# Substitutions in an antibody Fv directed at a carrier domain-containing protein

The surface covered by the binder, on a carrier domain-containing protein, comprised loops and adjoining helices. One part was rich in glutamate and aspartate, while another presented proline and alanines. The binder was an antibody Fv, whose residues are labelled heavy or light and numbered sequentially along each chain. All structures and outcomes were computed, so experiments might show otherwise.

Target sequence: MPENAELRKVADFLATQPAAAEVTYDDLTRAKTREELGISSLNMILILVNYLKEHTGGTVALKPEWVSRLNDVEGILSVFREIDRESRTAASA

Starting Fv: VH: EVQLVESGGGLVQPGGSLRLSCAASGFTFKYSFMHWVRQAPGKGLEWVARINVAVGSTRYADSVKGRFTISADTSKNTAYLQMNSLRAEDTAVYYCARVGYDGGGGYRDFAYWGQGTLVTVSS VL: DIQMTQSPSSLSASVGDRVTITCRASQDLNEGLRKYLAWYQQKPGKAPKLLIYWASTLQSGVPSRFSGSGSGTDFTLTISSLQPEDFATYYCQQGQDGRSTFGQGTKVEIK

Predicted starting complex, target first:
């Protein structure tokens, strides 16, 4: 089976983050929860803030609703996906 | 208090097998990344393998890939290193080690180590 | 993999001396905002002890006489005033790309 491009992108970003540096693509394919990745809820929020800075240049603000979605891998992926979508919209305006 | 205790070392012939254990306490073992690092007599340190205990994903050094298997049993808070097809160059003290999950260390370095267990591969 | 070369392989020093150990990586160790370079102390028959991580950050409980510096391929561990308990072997370690490699070690002996 080919690699999931979304998971690869997230894995590559997490590898740059101190609190997630051990997380690999294989970990992401197997884990259901954030805790199974070894990432605390606070550190996941900080990782998300860094993603916003790096990938949107600060044009997309952190939304409080995202915090409740960071407890499982599918939620984390959905938040990253939403940020990417909003970044494209902001750049088009 | 974090404690890591290795066991299972001993004398084994070339081509033989041996299983090492690392009993863990003082932290949430299920959500940990556990590592094995070895040191040949009079030599430096060499990383060997790691496992994400929660999901069972693994990584290996090229020198041991295909011969060694890292695993974990959460019901016993224990990590294992199954070593097959042993060679003289596998002779070393084997340490289990853990990176900081809760902010100890820099997340890619080993803040916690066991005492080590000696494996001797000799005819 | 990234080769880590320490210098010197051994040195003799007296209590109170300033000691400097260097570590050179075969590739640039910058990864994002972090330099994944660590230093360990190891005494005979004991496991290594983490001293410094991210090149210059002191591990909790490590005396302030230990310091780390450097970037790119060249890194330094300094002991500002050597103490009797500091006679040991020191290792650098890189963690770039999630794969660890260690230097060959530097033995610090009493003169």
């Amino acid at each position: 089976m080919p690699e999931n491009a979304e998971l690869r992108k997230v894995a590559d970003f997490l590898a740059t983050q101190p609190a997630a540096a051990e997380v690999t693509y294989d970990d992401l394919t197997r884990a259901k929860t954030r805790e199974e990745l070894g990432i605390s809820s606070l550190n996941m929020i900080l990782i998300l803030v860094n993603y916003l800075k790096e990938h949107t240049g600060g044009t997309v603000a952190l939304k409080p609703e995202w915090v409740s979605r960071l407890n499982d891998v599918e939620g984390i992926l959905s938040v990253f996906r939403e940020i990417d979508r909003e970044s494209r919209t902001a750049a088009s305006a | 208090e974090v404690q890591l205790v290795e066991s299972g070392g001993g004398l084994v012939q070339p081509g033989g097998s041996l299983r090492l254990s690392c009993a863990a306490s003082g932290f949430t073992f299920k959500y940990s990344f556990m590592h094995w690092v070895r040191q040949a007599p009079g030599k430096g340190l060499e990383w060997v393998a790691r496992i994400n205990v929660a999901v069972g994903s693994t990584r290996y050094a090229d020198s041991v890939k295909g011969r060694f298997t890292i695993s974990a049993d959460t019901s016993k808070n224990t990590a294992y290193l199954q070593m097959n097809s042993l060679r003289a160059e596998d002779t070393a003290v084997y340490y289990c080690a853990r990176v900081g999950y809760d902010g100890g260390g820099g997340y890619r370095d080993f803040a916690y180590w066991g005492q080590g267990t000696l494996v001797t591969v000799s005819s | 993999d990234i080769q880590m070369t320490q210098s010197p392989s051994s040195l003799s020093a007296s209590v109170g001396d300033r000691v400097t150990i260097t570590c050179r990586a075969s590739q640039d160790l910058n990864e994002g905002l972090r330099k994944y370079l660590a230093w360990y102390q190891q005494k005979p028959g004991k496991a290594p002890k983490l001293l410094i991580y991210w090149a210059s950050t002191l591990q909790s409980g490590v005396p302030s006489r230990f310091s780390g510096s450097g970037s790119g391929t060249d890194f330094t561990l300094t002991i500002s005033s050597l103490q009797p308990e500091d006679f040991a072997t020191y290792y650098c370690q890189q963690g770039q790309d999630g794969r660890s490699t260690f230097g060959q070690g530097t033995k610090v002996e009493i003169k």

In the starting model, CDR-H1 and CDR-H2 faced target E22, D26, D27, E35 and E36, while CDR-H3 and the light chain met target P18, A19 and A21. In each round a script made substitutions in the best design so far, termed the template.

## Round 1

Heavy F33→Y, M34→I and Y107→I were introduced together. Heavy F33 had rested against target E22 and L37, and heavy Y107 against target P18 and A19; heavy M34 had no lasting contact. Should the binder carry all three, the prediction ran, its affinity would fall sharply. The variant could not be placed reliably, and no single substitution could be blamed.

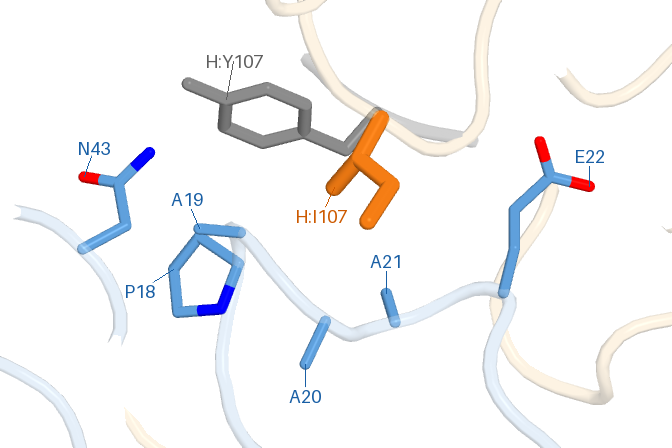
Heavy Y107→I overlaid on the template's pose, with the old side chain gray, the new one orange, and target P18 to E22 and N43 blue. Each close-up shows one of several predicted models, with close polar atoms joined by dashes; the text counts only contacts that most of the models share.

## Round 2

Heavy H35→F replaced a histidine hydrogen-bonded to target E22. Following this change, the binder was expected to bind less tightly, and the template stood. No dependable pose emerged, but phenylalanine cannot donate that bond and plausibly left the carboxylate short of a partner.

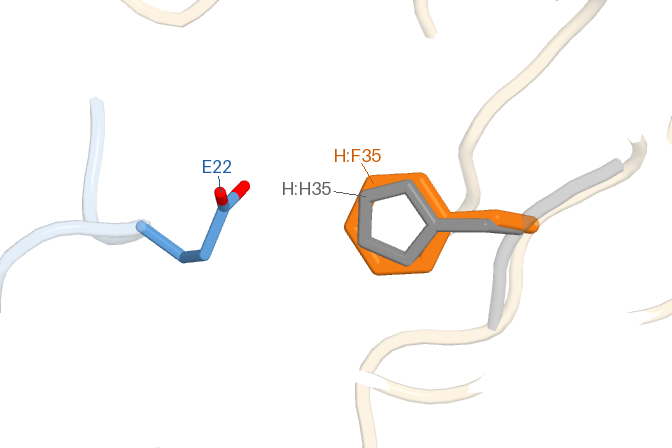
Heavy H35→F beside target E22.

## Round 3

Heavy F33→Y alone added a hydroxyl to the ring lying against target E22 and L37. In the calculations it appeared to boost binding greatly, and the variant became the template. The tyrosine kept both contacts, reached target D27 and hydrogen-bonded to the backbone of target L37. Heavy S57 also settled against target D27, while heavy N52 lost its hydrogen bond to that residue. The gain probably came from adding a backbone bond without sacrificing aromatic packing.

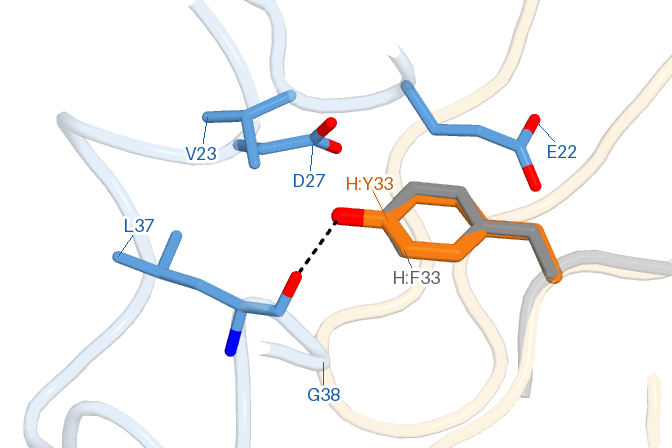
Heavy F33→Y among target E22, D27 and L37.

## Round 4

Heavy V55→D and Y107→W were combined with light Y36→F. The valine had touched target R30, A31 and E36, the heavy tyrosine target P18 and A19, and the light tyrosine target A21. Modelling suggested that the binder lost much of its affinity, and the set was discarded. No trustworthy pose was found. Repulsion between the new aspartate and target E36 was one possible cause, but it was not isolated.

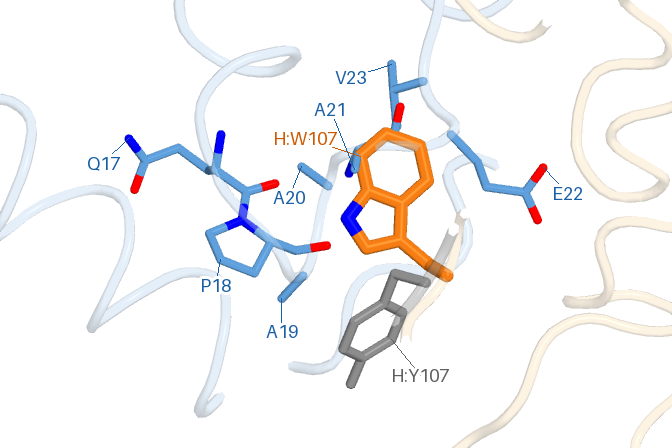
Heavy Y107→W overlaid on the template's pose, near target Q17 to V23.

## Round 5

Light E31→R and Y36→N replaced a glutamate that grazed target A15 and a tyrosine that lay against target A21. The pair probably improved binding, as computed, and was carried forward. Light R31 only brushed target A15 and T16, and light N36 made no persistent contact. Elsewhere, heavy R50 and R59 gained salt bridges to target E22 and D26 respectively, while heavy R108 released target A15 and A21. The benefit may have been indirect, or reflected a charge better suited to an acidic surface.

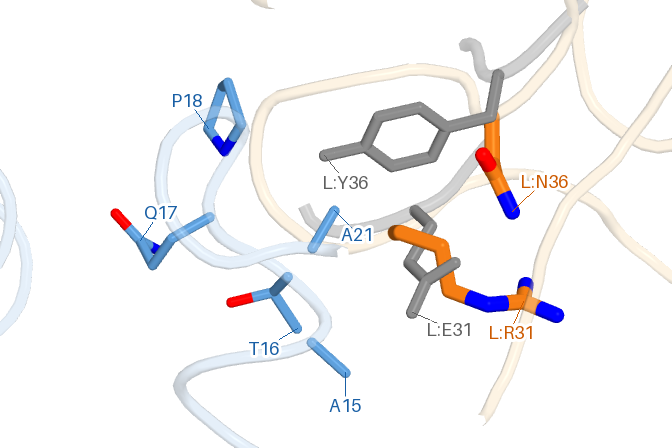
Light Y36→N and E31→R near target A15, T16 and A21.

## Round 6

Heavy Y33→E replaced the ring that contacted target E22 and L37 and bonded to the latter's backbone. Should the binder carry this glutamate, its affinity was predicted to drop steeply, so the tyrosine stayed. The complex could not be modelled with confidence. Lost packing and a negative charge beside target E22 were the likely causes.

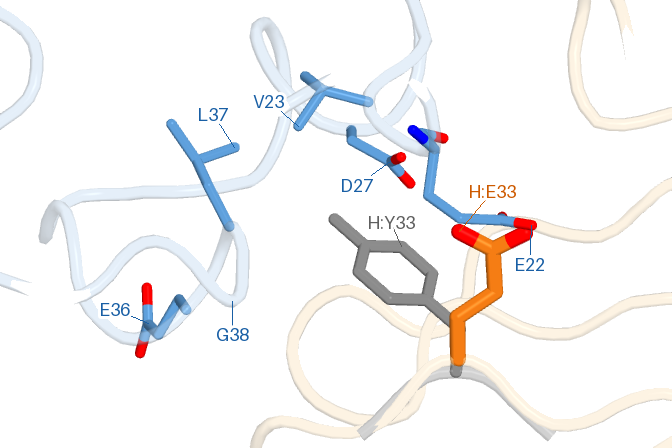
Heavy Y33→E overlaid on the template's pose, near target E22, D27 and L37.

## Round 7

Heavy R50→Q altered an arginine that formed salt bridges with target E22 and D27 and bonded to the former's backbone. Following the substitution, the binder was expected to bind far less tightly, and the template was retained. Glutamine merely skimmed target E22 and T24. Heavy Y33 shifted from target L37 to D27, and heavy R59 lost its salt bridge. A long, positive side chain seemed necessary to join the two acids.

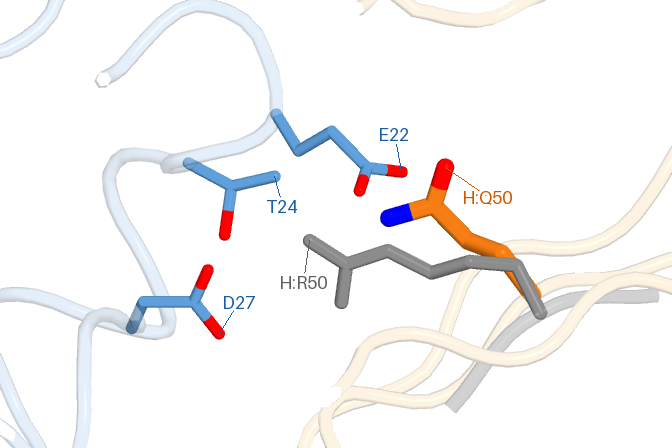
Heavy R50→Q with target E22, T24 and D27.

## Round 8

Heavy Y31→K exchanged a ring lying along target E35 and E36 for a flexible cation. In the model it appeared to compromise binding severely, and it was not kept. Lysine formed a salt bridge with target E35, and heavy R108 regained target A21, but the ring's packing was gone. A salt bridge competing with water may have been worth less than that broad contact.

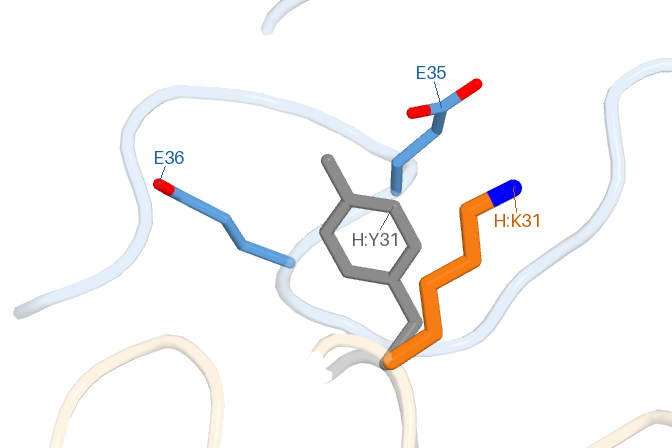
Heavy Y31→K beside target E35 and E36.

## Round 9

Heavy Y33→N put a small amide in place of the tyrosine spanning target E22 and L37. Modelling suggested that the binder lost affinity, leaving the template unchanged. Asparagine touched and hydrogen-bonded to target E22 but no longer reached target L37, and heavy R50 lost its salt bridge to target E22. Polarity apparently could not replace the ring's reach.

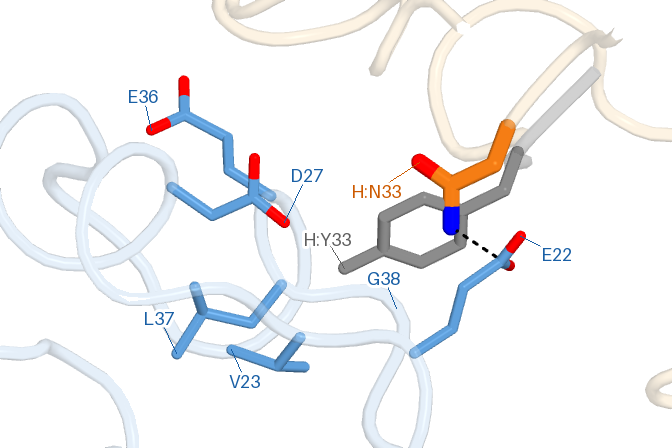
Heavy Y33→N among target E22, D27 and L37.

## Round 10

Light R31→D was paired with light Q96→H. The arginine had lightly touched target A15 and T16, whereas the glutamine had no regular partner. Judging by the prediction, the pair probably impaired binding greatly, and it was dropped. The aspartate grazed target T16 and the histidine stayed unengaged. Heavy R108 recovered its earlier contacts, but the salt bridges gained in round 5 disappeared, and light W54 left target P18. The charge reversal was a plausible, though unproven, cause.

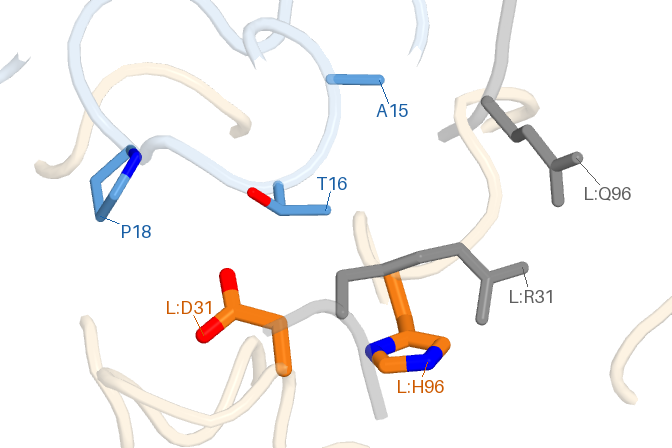
Light R31→D and Q96→H with target A15, T16 and P18.

## Round 11

Heavy R50→F placed an aromatic ring where arginine had bridged target E22 and D27. Were the binder to carry it, its computed affinity would fall markedly, so arginine remained. No credible pose resulted. Taken with the glutamine variant, this suggested that neither bulk nor polarity could stand in for the charge.

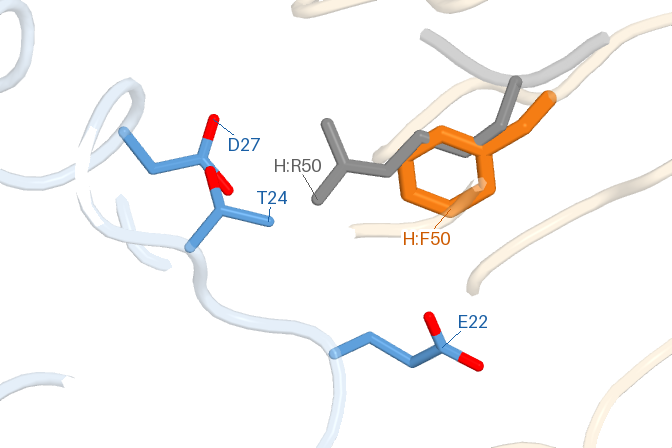
Heavy R50→F with target E22, T24 and D27.

## Round 12

Heavy G104→L added a side chain where CDR-H3 only just reached target N43. Following this change, the binder was predicted to bind more tightly, and it became the template. Leucine made only glancing contact with target L42, N43 and L46. Some hydrophobic burial was conceivable, but such faint contacts did not fully explain the gain.

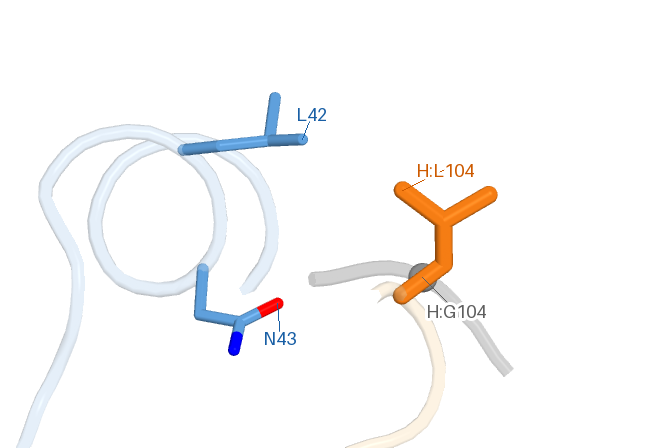
Heavy G104→L near target L42 and N43.

## Round 13

Heavy M34→I, now alone, changed a residue with no sustained target contact. In the calculations it appeared roughly neutral, and methionine was kept. Isoleucine likewise stayed clear of the target, making it an unlikely cause of the loss in round 1.

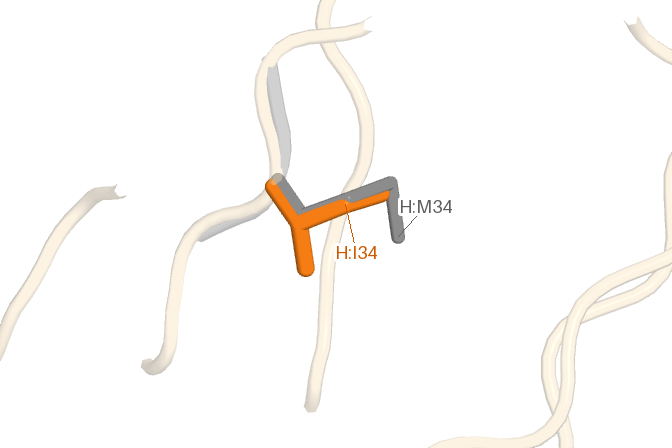
Heavy M34→I, with no target residue near enough to be drawn.

## Round 14

Heavy Y107→L replaced a tyrosine that touched target A19 and G38 and bonded to the backbones of target P18 and G38. Modelling suggested that the binder retained about the same affinity, and the template stood. Leucine lay against target A19 and E22 without those bonds, and light L33 lost contact with target P18. Nonpolar packing may have sufficed here, although shape could still matter, since isoleucine and tryptophan had been tried only in combinations that fared poorly.

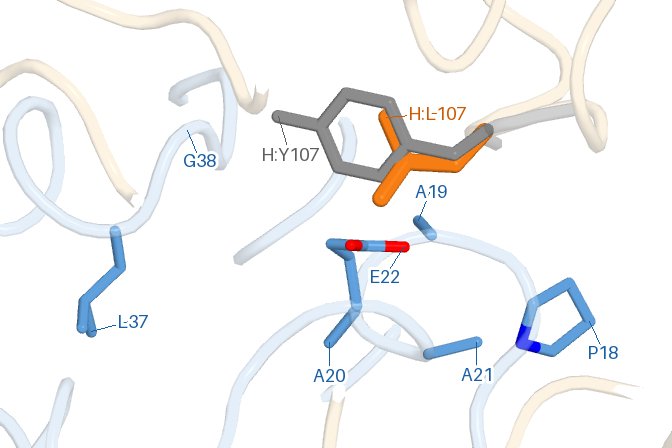
Heavy Y107→L among target P18, A19, E22 and G38.

## Round 15

Heavy V55→Y enlarged a residue nestled against target R30, A31 and E36. As modelled, it probably impaired binding severely, and valine was retained. With no reliable pose to inspect, the simplest inference was that the ring overfilled a space suited to a small side chain.

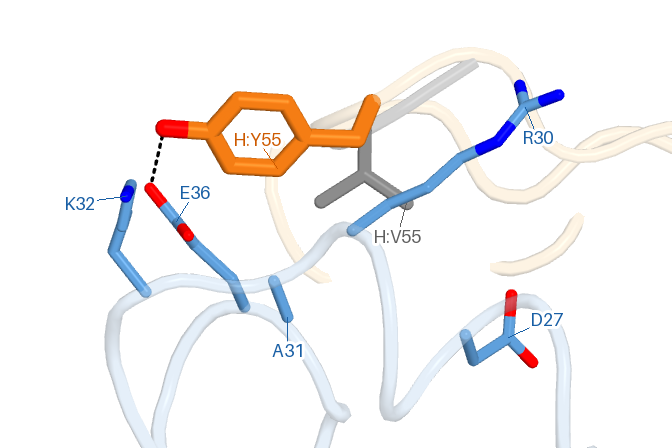
Heavy V55→Y near target R30, A31 and E36.

## Round 16

Heavy R50→P and N52→G were made together. The arginine had paired with target E22 and D27, while the asparagine had touched target D27 and bonded to the backbone of target E36. Should the binder carry both, its affinity was expected to fall steeply, and neither was adopted. Neither new residue engaged the target, and heavy Y33 again moved from target L37 to D27. Losing the arginine could have been enough, so the glycine's cost remained unknown.

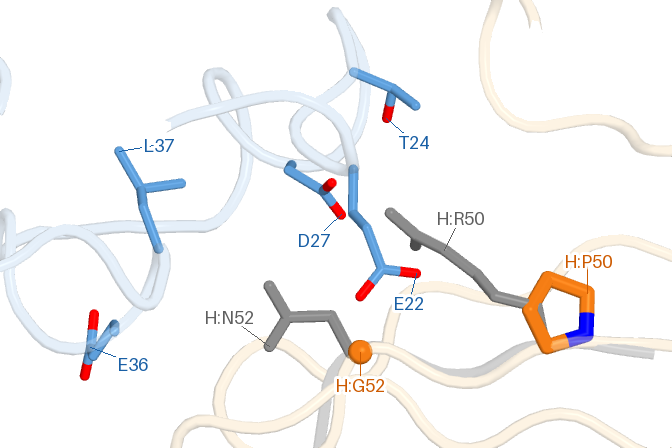
Heavy R50→P and N52→G with target E22, D27 and E36.

## Round 17

Heavy D109→G accompanied light R34→Y and Q96→H. Only light R34 had made consistent contact, with target P18 and A21. Following these substitutions, the binder was predicted to bind more tightly, and all were kept. Light Y34 lay across target T16, Q17, P18 and A21 and bonded to the backbone of target A15. The other two positions remained unengaged, while the backbone of heavy G103 gained a hydrogen bond to target N43. The tyrosine offered the most visible explanation, but removing an acid or loosening CDR-H3 could also have contributed.

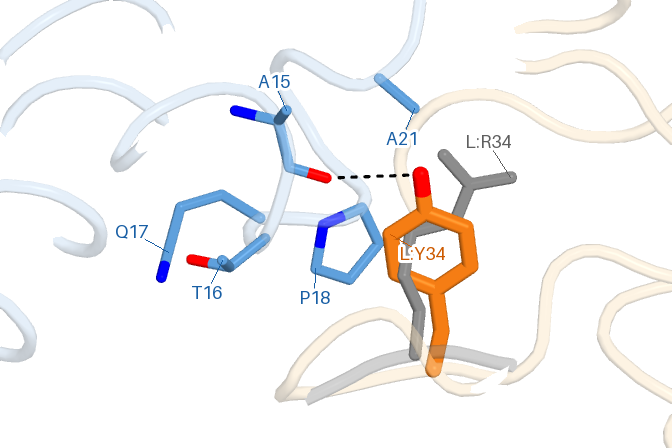
Light R34→Y beside target A15 to P18 and A21.

## The resulting design and the target's preferences

The best design was that of round 17, predicted to bind far better than the starting Fv. It carried heavy F33→Y, G104→L and D109→G with light E31→R, R34→Y, Y36→N and Q96→H.

Final Fv: VH: EVQLVESGGGLVQPGGSLRLSCAASGFTFKYSYMHWVRQAPGKGLEWVARINVAVGSTRYADSVKGRFTISADTSKNTAYLQMNSLRAEDTAVYYCARVGYDGLGGYRGFAYWGQGTLVTVSS VL: DIQMTQSPSSLSASVGDRVTITCRASQDLNRGLYKNLAWYQQKPGKAPKLLIYWASTLQSGVPSRFSGSGSGTDFTLTISSLQPEDFATYYCQQGHDGRSTFGQGTKVEIK

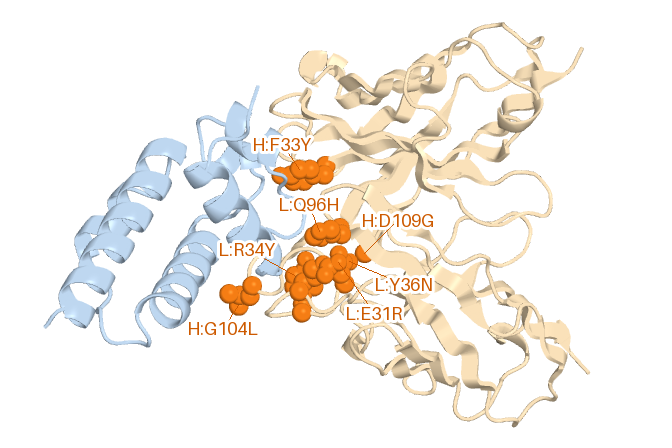
The final complex, with the target pale blue, the binder pale orange and side chains differing from the start as orange spheres.

At target E22 and D27, the predictions favored arginine at heavy 50, a hydrogen-bond donor at heavy 35, and tyrosine at heavy 33, which also reached the backbone of target L37. Around target E36, they favored an aromatic ring at heavy 31 and a compact nonpolar residue at heavy 55. In CDR-H3, leucine was preferred to glycine at heavy 104, while heavy 107 accepted tyrosine or leucine. Tyrosine at light 34, covering the loop around target P18, and arginine at light 31 were supported only in combination with other changes.

The predictions argued against removing heavy R50, shortening or acidifying heavy 33, and enlarging heavy 55. They also disfavored trading the ring at heavy 31 for lysine: even on this acidic surface, a new salt bridge did not appear to repay the loss of aromatic packing.